Engineer: The target is a YjbF family lipoprotein from Halomonas.

Target sequence: MLLVKKLQSDKGRPKAAFSRALKVSGLLVAALILNGCASGGATPLEDAVKSLLPGDAGHVQQASEIAFASLVVDTGDRSGVLVLGALGGSTTFWPTGNNGMLSLYHEGLQATAGLPEDLLTTRYMPFQASKMPQANKAATAYVPWQQATPLEYRLERLWEDSDGLTRALGADARLSCATPKVVTLPLGEQRVEVCTAQRHWDDGSRSRATLWRDSQSRRLWAVDEVAWPDGPRIQWEVARPWW

Starting binder sequence: MSKLTDEEMERIYKIVRFMLLHFVFGDKGETTPEERGEALRQVLEQSFDLDEEQIDKIVEAFLKLLEEGKGKTFDEVQELLKKAFAELKKENKK

In silico complex, binder last:
Amino acid sequence: MLLVKKLQSDKGRPKAAFSRALKVSGLLVAALILNGCASGGATPLEDAVKSLLPGDAGHVQQASEIAFASLVVDTGDRSGVLVLGALGGSTTFWPTGNNGMLSLYHEGLQATAGLPEDLLTTRYMPFQASKMPQANKAATAYVPWQQATPLEYRLERLWEDSDGLTRALGADARLSCATPKVVTLPLGEQRVEVCTAQRHWDDGSRSRATLWRDSQSRRLWAVDEVAWPDGPRIQWEVARPWW
Amino acid sequence: MSKLTDEEMERIYKIVRFMLLHFVFGDKGETTPEERGEALRQVLEQSFDLDEEQIDKIVEAFLKLLEEGKGKTFDEVQELLKKAFAELKKENKK
Repeated sequence: MLLVKKLQSDKGRPKAAFSRALKVSGLLVAALILNGCASGGATPLEDAVKSLLPGDAGHVQQASEIAFASLVVDTGDRSGVLVLGALGGSTTFWPTGNNGMLSLYHEGLQATAGLPEDLLTTRYMPFQASKMPQANKAATAYVPWQQATPLEYRLERLWEDSDGLTRALGADARLSCATPKVVTLPLGEQRVEVCTAQRHWDDGSRSRATLWRDSQSRRLWAVDEVAWPDGPRIQWEVARPWW
Repeated sequence: MSKLTDEEMERIYKIVRFMLLHFVFGDKGETTPEERGEALRQVLEQSFDLDEEQIDKIVEAFLKLLEEGKGKTFDEVQELLKKAFAELKKENKK
């Protein structure tokens, strides 16, 4: 699966289709009218949204019927289906409504655009490496959930608050994963490890992230986290993978 | 080709910033400049009602920023981005 193949079909997303008044069917999927990137599916997202299935269960069923790589996303205030917009290495870019975006790096939340407070950067590093001067300037990207657990790591985030000011906070974290179990996801049963990241933020606050890690590939099928203390809670699950 | 509103330009700025910060600080060694430009193009085509000339100009500016941003700090990259977008705004009004 290549992002370039999805890119070639992006010319098939005419202006009218993206901004079309057919948003009437997308109220629950809020500006998730993205098509043309998937290699096999050209069905407009609006047809999936017209499902008579209500609530979160309806969103999950709609997402599994979409022929494109997709996520079901829930931020507490809204839920919807996002269709993959672009790939860049191990990063996926997911257009949201109102010209917004989120990105996942190895399926972990990386950044957002178009929210009232936007996550600008996310960086992970091994805990011991975080204590060395200048350790992160030339470091290869580090992905804690792809490592054997339990482990400790450092998380650092920058975000832009609602006044446009850049805020920064880091956390020391511990990741541990339970033994594999079968869970039901939009594409059916998957064998996952339920992992918990206990985050101790530099301001003294604490939070927890839950990751549903594939038992073999360690890719993430679902994530539930708070981006920073008192920040947005964002959860998503893969409806149709791009791998 | 229609001119973009200030609101549209601000939203494009945030998307370009989002992609720039990722590729300068997050994605070390995983992508080529061509892949990065193509990723931005796809995002712009899906998120905005832009013609190809508008998208080409934004992607060209983005690729230039990627090169100029090598080895820079977060604040330096932000300043480069603000300057580049000020120029894009001027061209949009012409």

Analyst: All structures and binding changes here are computed predictions, unconfirmed by measurement.

Engineer: The first trial is Q46F, in the binder's second helix. What happens?

Analyst: Gln46 lies against the target's Gly85 and Pro95 and hydrogen-bonds to the Gly85 backbone. Computed binding stays about level. The pose shifts, and Phe46 covers the same residues without the hydrogen bond, so nonpolar contact may offset the lost polar one. The starting design remains the template, the design each trial builds on and is compared with.

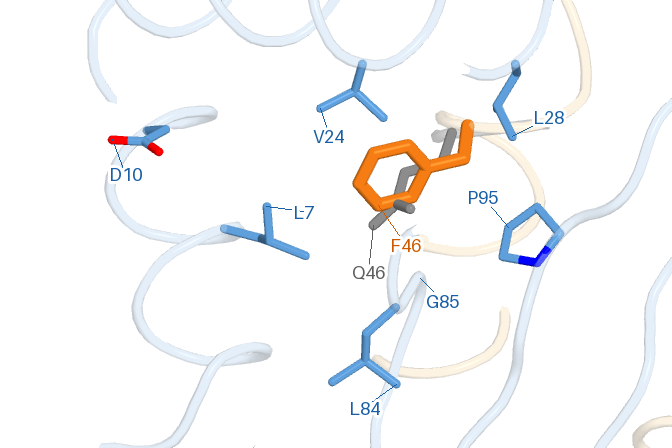
Q46F near the target's Gly85 and Pro95, with the old side chain gray, the new one orange and target residues blue. Here and below, any dashes link polar atoms that lie close in one sampled model; the text counts only contacts that most of the models share.

Engineer: What about G26V, at the end of the first helix?

Analyst: Gly26 has no steady contact with the target. The variant ranks higher and becomes the template. Val26 meets the target's Tyr105 and Arg123, and in a shifted pose the binder's His22 and Asp27 also reach Tyr105. A small nonpolar side chain probably fills space that glycine leaves empty.

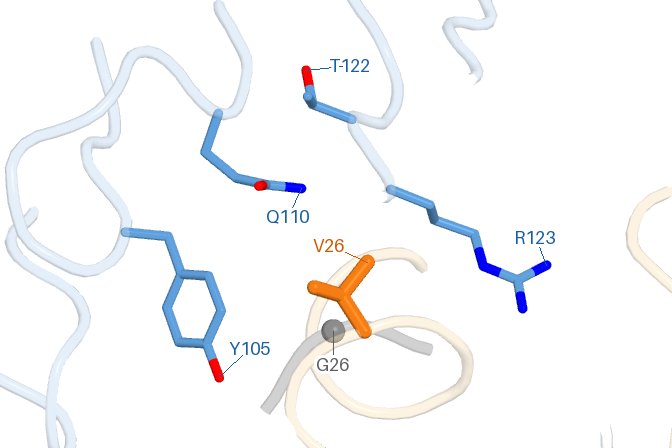
G26V with the target's Tyr105, Gln110, Thr122 and Arg123.

Engineer: How do L21F, E30Q and A39R fare together?

Analyst: Leu21, in the first helix, rests on the target's Thr121. Glu30, in the following loop, hydrogen-bonds to the target's Ser90, Tyr105 and His106, while Ala39, in the second helix, only grazes the target. The ranking hardly moves, and the template stays. In a shifted pose, Phe21 lies on the target's Leu120, Gln30 loses the hydrogen bonds, and Arg39 remains marginal. Gains and losses may cancel, but I cannot separate them.

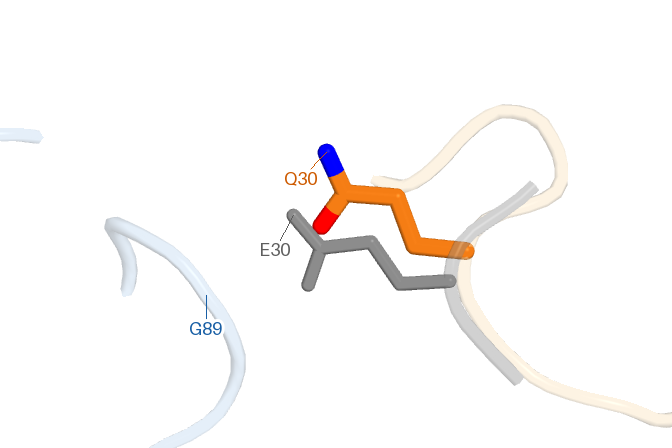
E30Q near the target's Gly89, with the old binder laid onto the new pose.

Engineer: And L21F alone?

Analyst: It replaces the leucine resting on the target's Thr121. Computed binding is essentially unchanged, so Leu21 stays. Phe21 only brushes the target's Leu120 and Thr121, suggesting that the extra bulk finds little to grip.

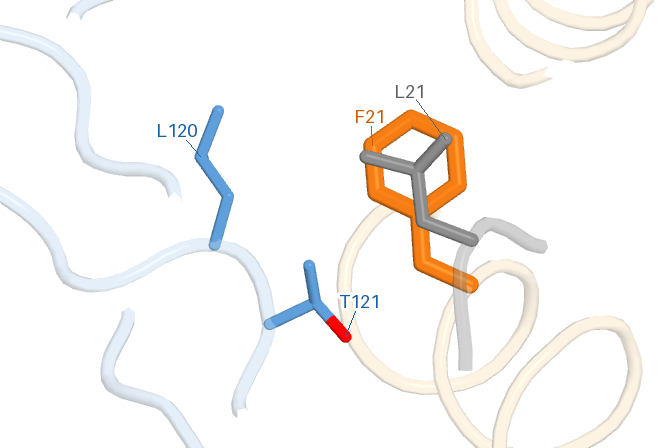
L21F beside the target's Leu120 and Thr121.

Engineer: What does I15P do within the first helix?

Analyst: Ile15 sits against the target's Met101. This is a poorer predicted binder and is dropped. Pro15 scarcely reaches Met101, the pose moves, and the binder's Leu21 and His22 lose contacts. Proline lacks the backbone NH needed for helical hydrogen bonding, so it probably disturbs the helix as well as reducing nonpolar contact.

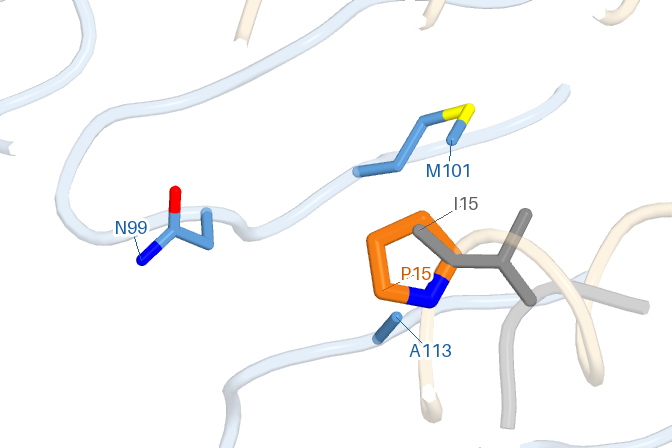
I15P with the target's Asn99, Met101 and Ala113.

Engineer: One turn along that helix, what about M19L?

Analyst: Met19 leans on the target's Phe93. Computed binding goes down, and methionine is kept. Leu19 still touches Phe93, but the pose shifts and the binder's His22 leaves the target's Tyr105 and Gln110. Branched leucine may fit less easily than flexible methionine, despite their similar greasiness.

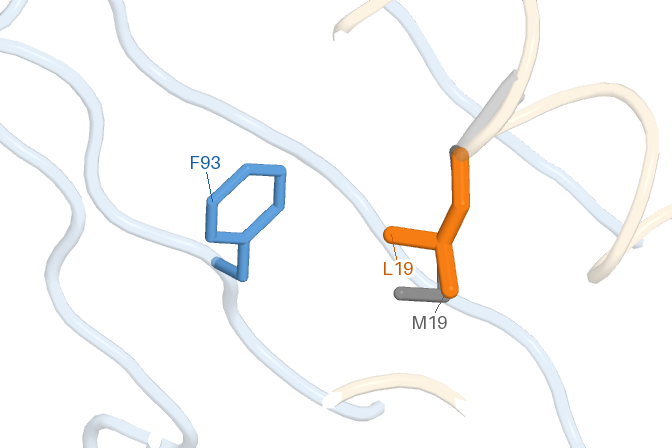
M19L at the target's Phe93, with the old binder laid onto the new pose.

Engineer: How does Q42K, in the second helix, compare?

Analyst: Gln42 lies over the target's Ala86. The variant ranks about the same and is not carried forward. Lys42 makes the same contact, which probably relies on the carbon stem both side chains share rather than on their tips.

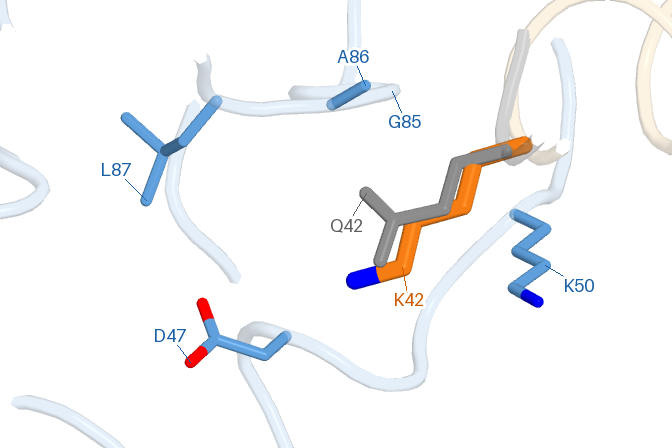
Q42K with the target's Gly85, Ala86 and Leu87.

Engineer: What comes of L21N?

Analyst: Leu21 supplies the contact with the target's Thr121. The design ranks lower, so leucine stays. Asn21 hardly reaches Leu120 or Thr121, and the binder's His22, Asp27 and Glu30 each lose contact with part of the target. Since phenylalanine is tolerated despite its light contact, nonpolar character may matter more here than exact fit.

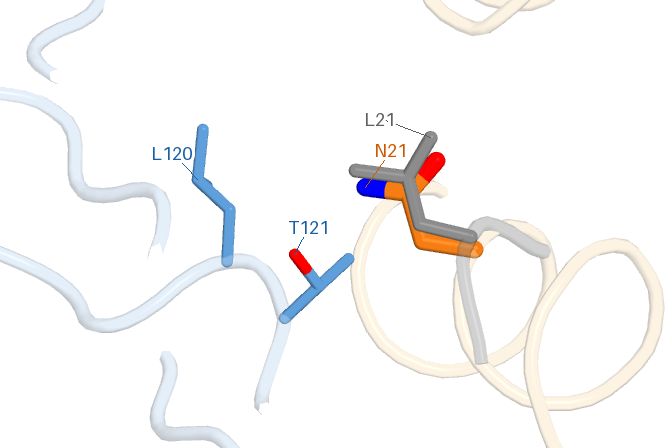
L21N beside the target's Leu120 and Thr121.

Engineer: What if R17H, L21I and V43H come together?

Analyst: Arg17, in the first helix, forms a salt bridge with the target's Glu160 and lies along its Leu120. Leu21 touches the target's Thr121, and Val43, in the second helix, meets its Phe93 and Met101. Computed binding drops sharply, and the set is discarded. His17 loses the salt bridge, Ile21 moves to Leu120, and His43 leaves Phe93 while hydrogen-bonding to the target's Asn99 backbone. The pose shifts too. The lost charge pair and a polar ring in a greasy patch are both plausible causes, but neither is isolated.

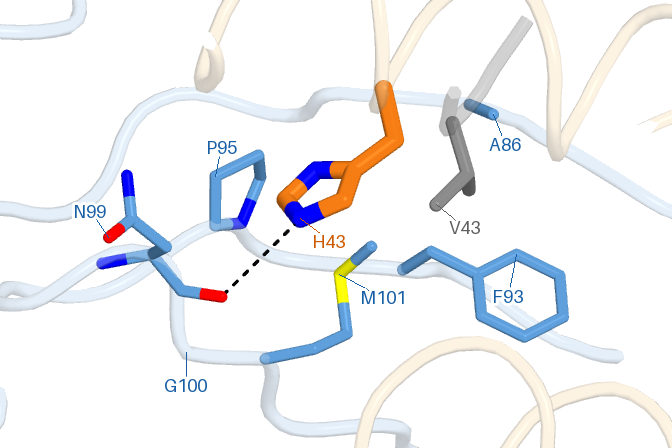
V43H with the target's Phe93, Pro95, Asn99 and Met101.

Engineer: What does V26Y do at the end of the first helix?

Analyst: Val26 touches the target's Tyr105 and Arg123. Tyrosine makes a poorer predicted binder, so valine stays. Tyr26 reaches the target's Gln110, Thr121 and Arg123 and hydrogen-bonds to its Thr122 backbone. However, the binder's Leu21 leaves Thr121, and its His22 and Asp27 leave Tyr105. The large ring seems to gain contacts at its neighbours' expense.

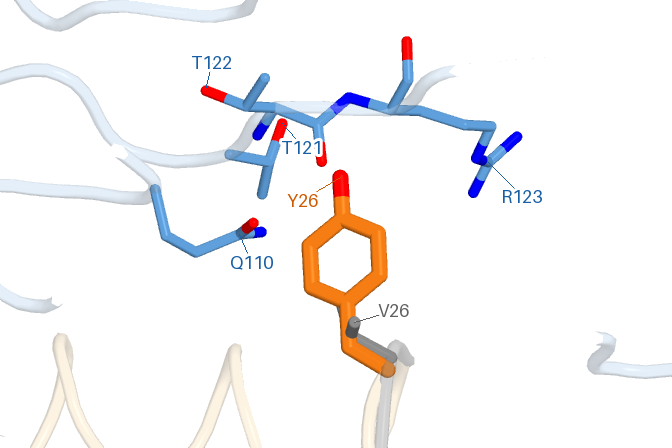
V26Y with the target's Gln110, Thr121, Thr122 and Arg123, with the old binder laid onto the new pose.

Engineer: And K28Q, in the loop just beyond?

Analyst: Lys28 has no lasting contact with the target. There is no real change in rank, and the template stands. Gln28 skims the target's Ala138 and Ala139, while the binder's Glu30 loses its hydrogen bond to the target's Tyr105. The position is probably too peripheral to matter much.

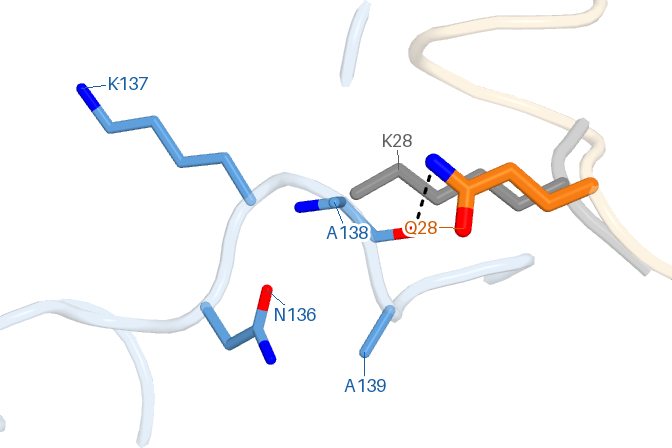
K28Q near the target's Ala138 and Ala139.

Engineer: How about K14M, E30K and F74N?

Analyst: Lys14, in the first helix, lightly touches the target's Ala113, Asp118 and Glu160. Glu30 hydrogen-bonds to the target's Ser90, Tyr105 and His106, and Phe74, in the fourth helix, covers its Leu120, Leu158 and Thr166. The variant ranks far lower and is dropped. It cannot be placed reliably on the target, so there are no new contacts to interpret. It removes a charge, reverses another and loses an aromatic ring, and the blame cannot be divided.

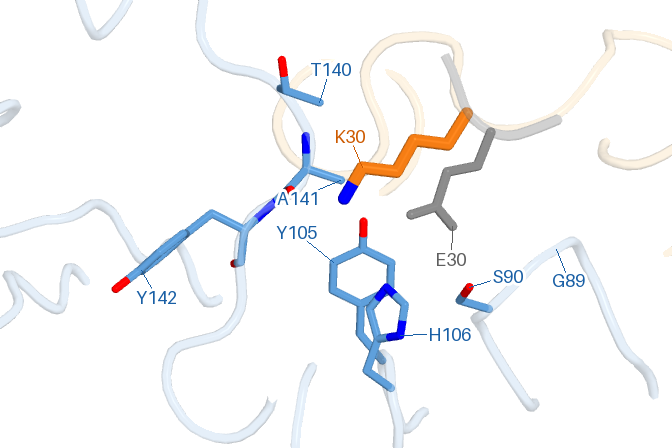
E30K near the target's Ser90, Tyr105 and His106, with the variant laid onto the earlier design's pose.

Engineer: What happens with L4I, F25L and Q46F?

Analyst: Leu4, near the binder's N-terminus, has no steady target contact, and Phe25, in the first helix, just grazes the target's Arg123. Gln46 touches the target's Gly85 and hydrogen-bonds to its backbone. Computed binding goes up, and all three enter the template. Phe46 lies over Gly85 and the target's Pro95, while neither Ile4 nor Leu25 holds a contact. The ring is a tempting explanation, but Q46F alone made little difference in the starting design, so the credit belongs to the combination.

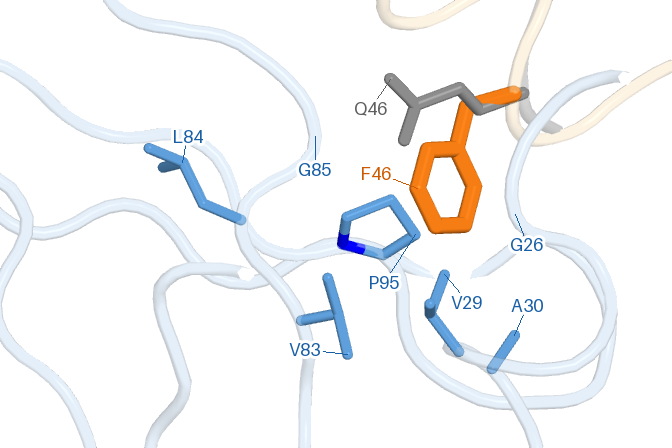
Q46F with the target's Val83, Gly85 and Pro95.

Engineer: What about F18N, in the first helix?

Analyst: Phe18 spreads across the target's Phe93, Met101, Ser103, Ala111, Thr112 and Ala113. The variant is a better predicted binder and becomes the template. Asn18 keeps the Met101 contact and hydrogen-bonds to Ser103, and the binder's Met19 now reaches Met101 too. A small amide may suit the serine hydroxyl and leave room for its neighbour. Still, much packing and some hydrogen bonds elsewhere are lost, so the contacts explain the gain only partly.

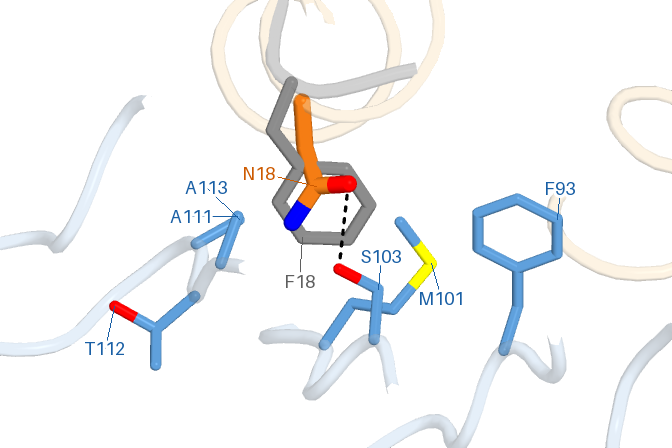
F18N with the target's Phe93, Met101, Ser103 and Ala113, with the old binder laid onto the new pose.

Engineer: How does F74Q, in the fourth helix, fare?

Analyst: Phe74 covers the target's Leu120, Leu158 and Thr166. Computed binding holds about steady, and Phe74 stays. Gln74 keeps only Leu158, but the binder's Gln78 gains a hydrogen bond to Thr166, which may compensate.

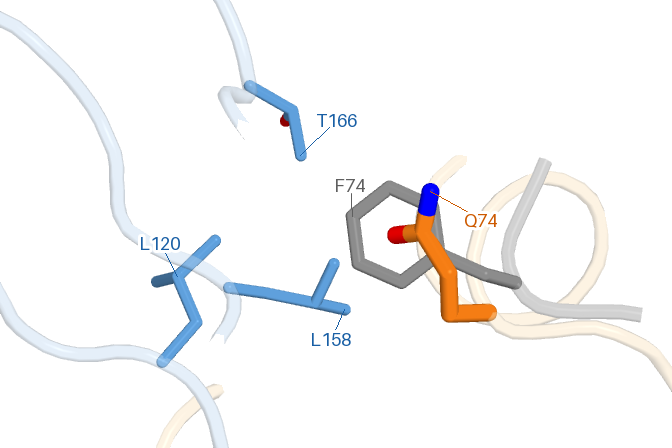
F74Q with the target's Leu120, Leu158 and Thr166.

Engineer: Which design is best overall?

Analyst: The one carrying L4I, F18N, F25L, G26V and Q46F. It ranks far higher than the start, and its interface is predicted with confidence.

Final binder sequence: MSKITDEEMERIYKIVRNMLLHFVLVDKGETTPEERGEALRQVLEFSFDLDEEQIDKIVEAFLKLLEEGKGKTFDEVQELLKKAFAELKKENKK

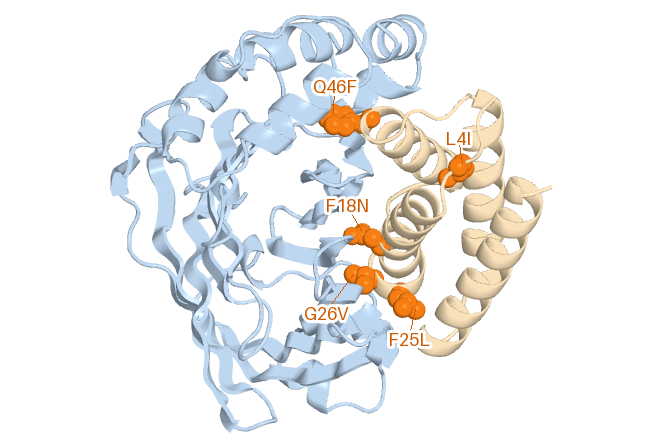
The final complex, with the target pale blue, the binder pale orange and side chains that differ from the start as orange spheres.

Engineer: What does this target want from a binder?

Analyst: The predictions favor nonpolar side chains over the target's strands around Phe93 and Met101, supplied by the binder's Ile15, Met19, Phe23 and Val43. Beside them, the binder's Asn18 is preferred to phenylalanine and pairs with the target's Ser103.

The best model also has polar links from binder to target: Arg11 to the Asn98 backbone, Arg17 to Glu160, His22 to Thr91, and Glu30 to Ser90. None of these is tested alone.

On the binder, the predictions favor leucine or phenylalanine at position 21 and valine over glycine or tyrosine at 26, although Val26 holds no steady contact in the final model. Phe46 covers the target's Val83, Gly85 and Pro95, but improves the ranking only in combination. Positions 28, 42 and 74 each tolerate the polar replacement tried alone.

The substitutions to avoid, by these predictions, are proline at 15, leucine at 19, asparagine at 21 and tyrosine at 26, along with the combinations R17H/L21I/V43H and K14M/E30K/F74N.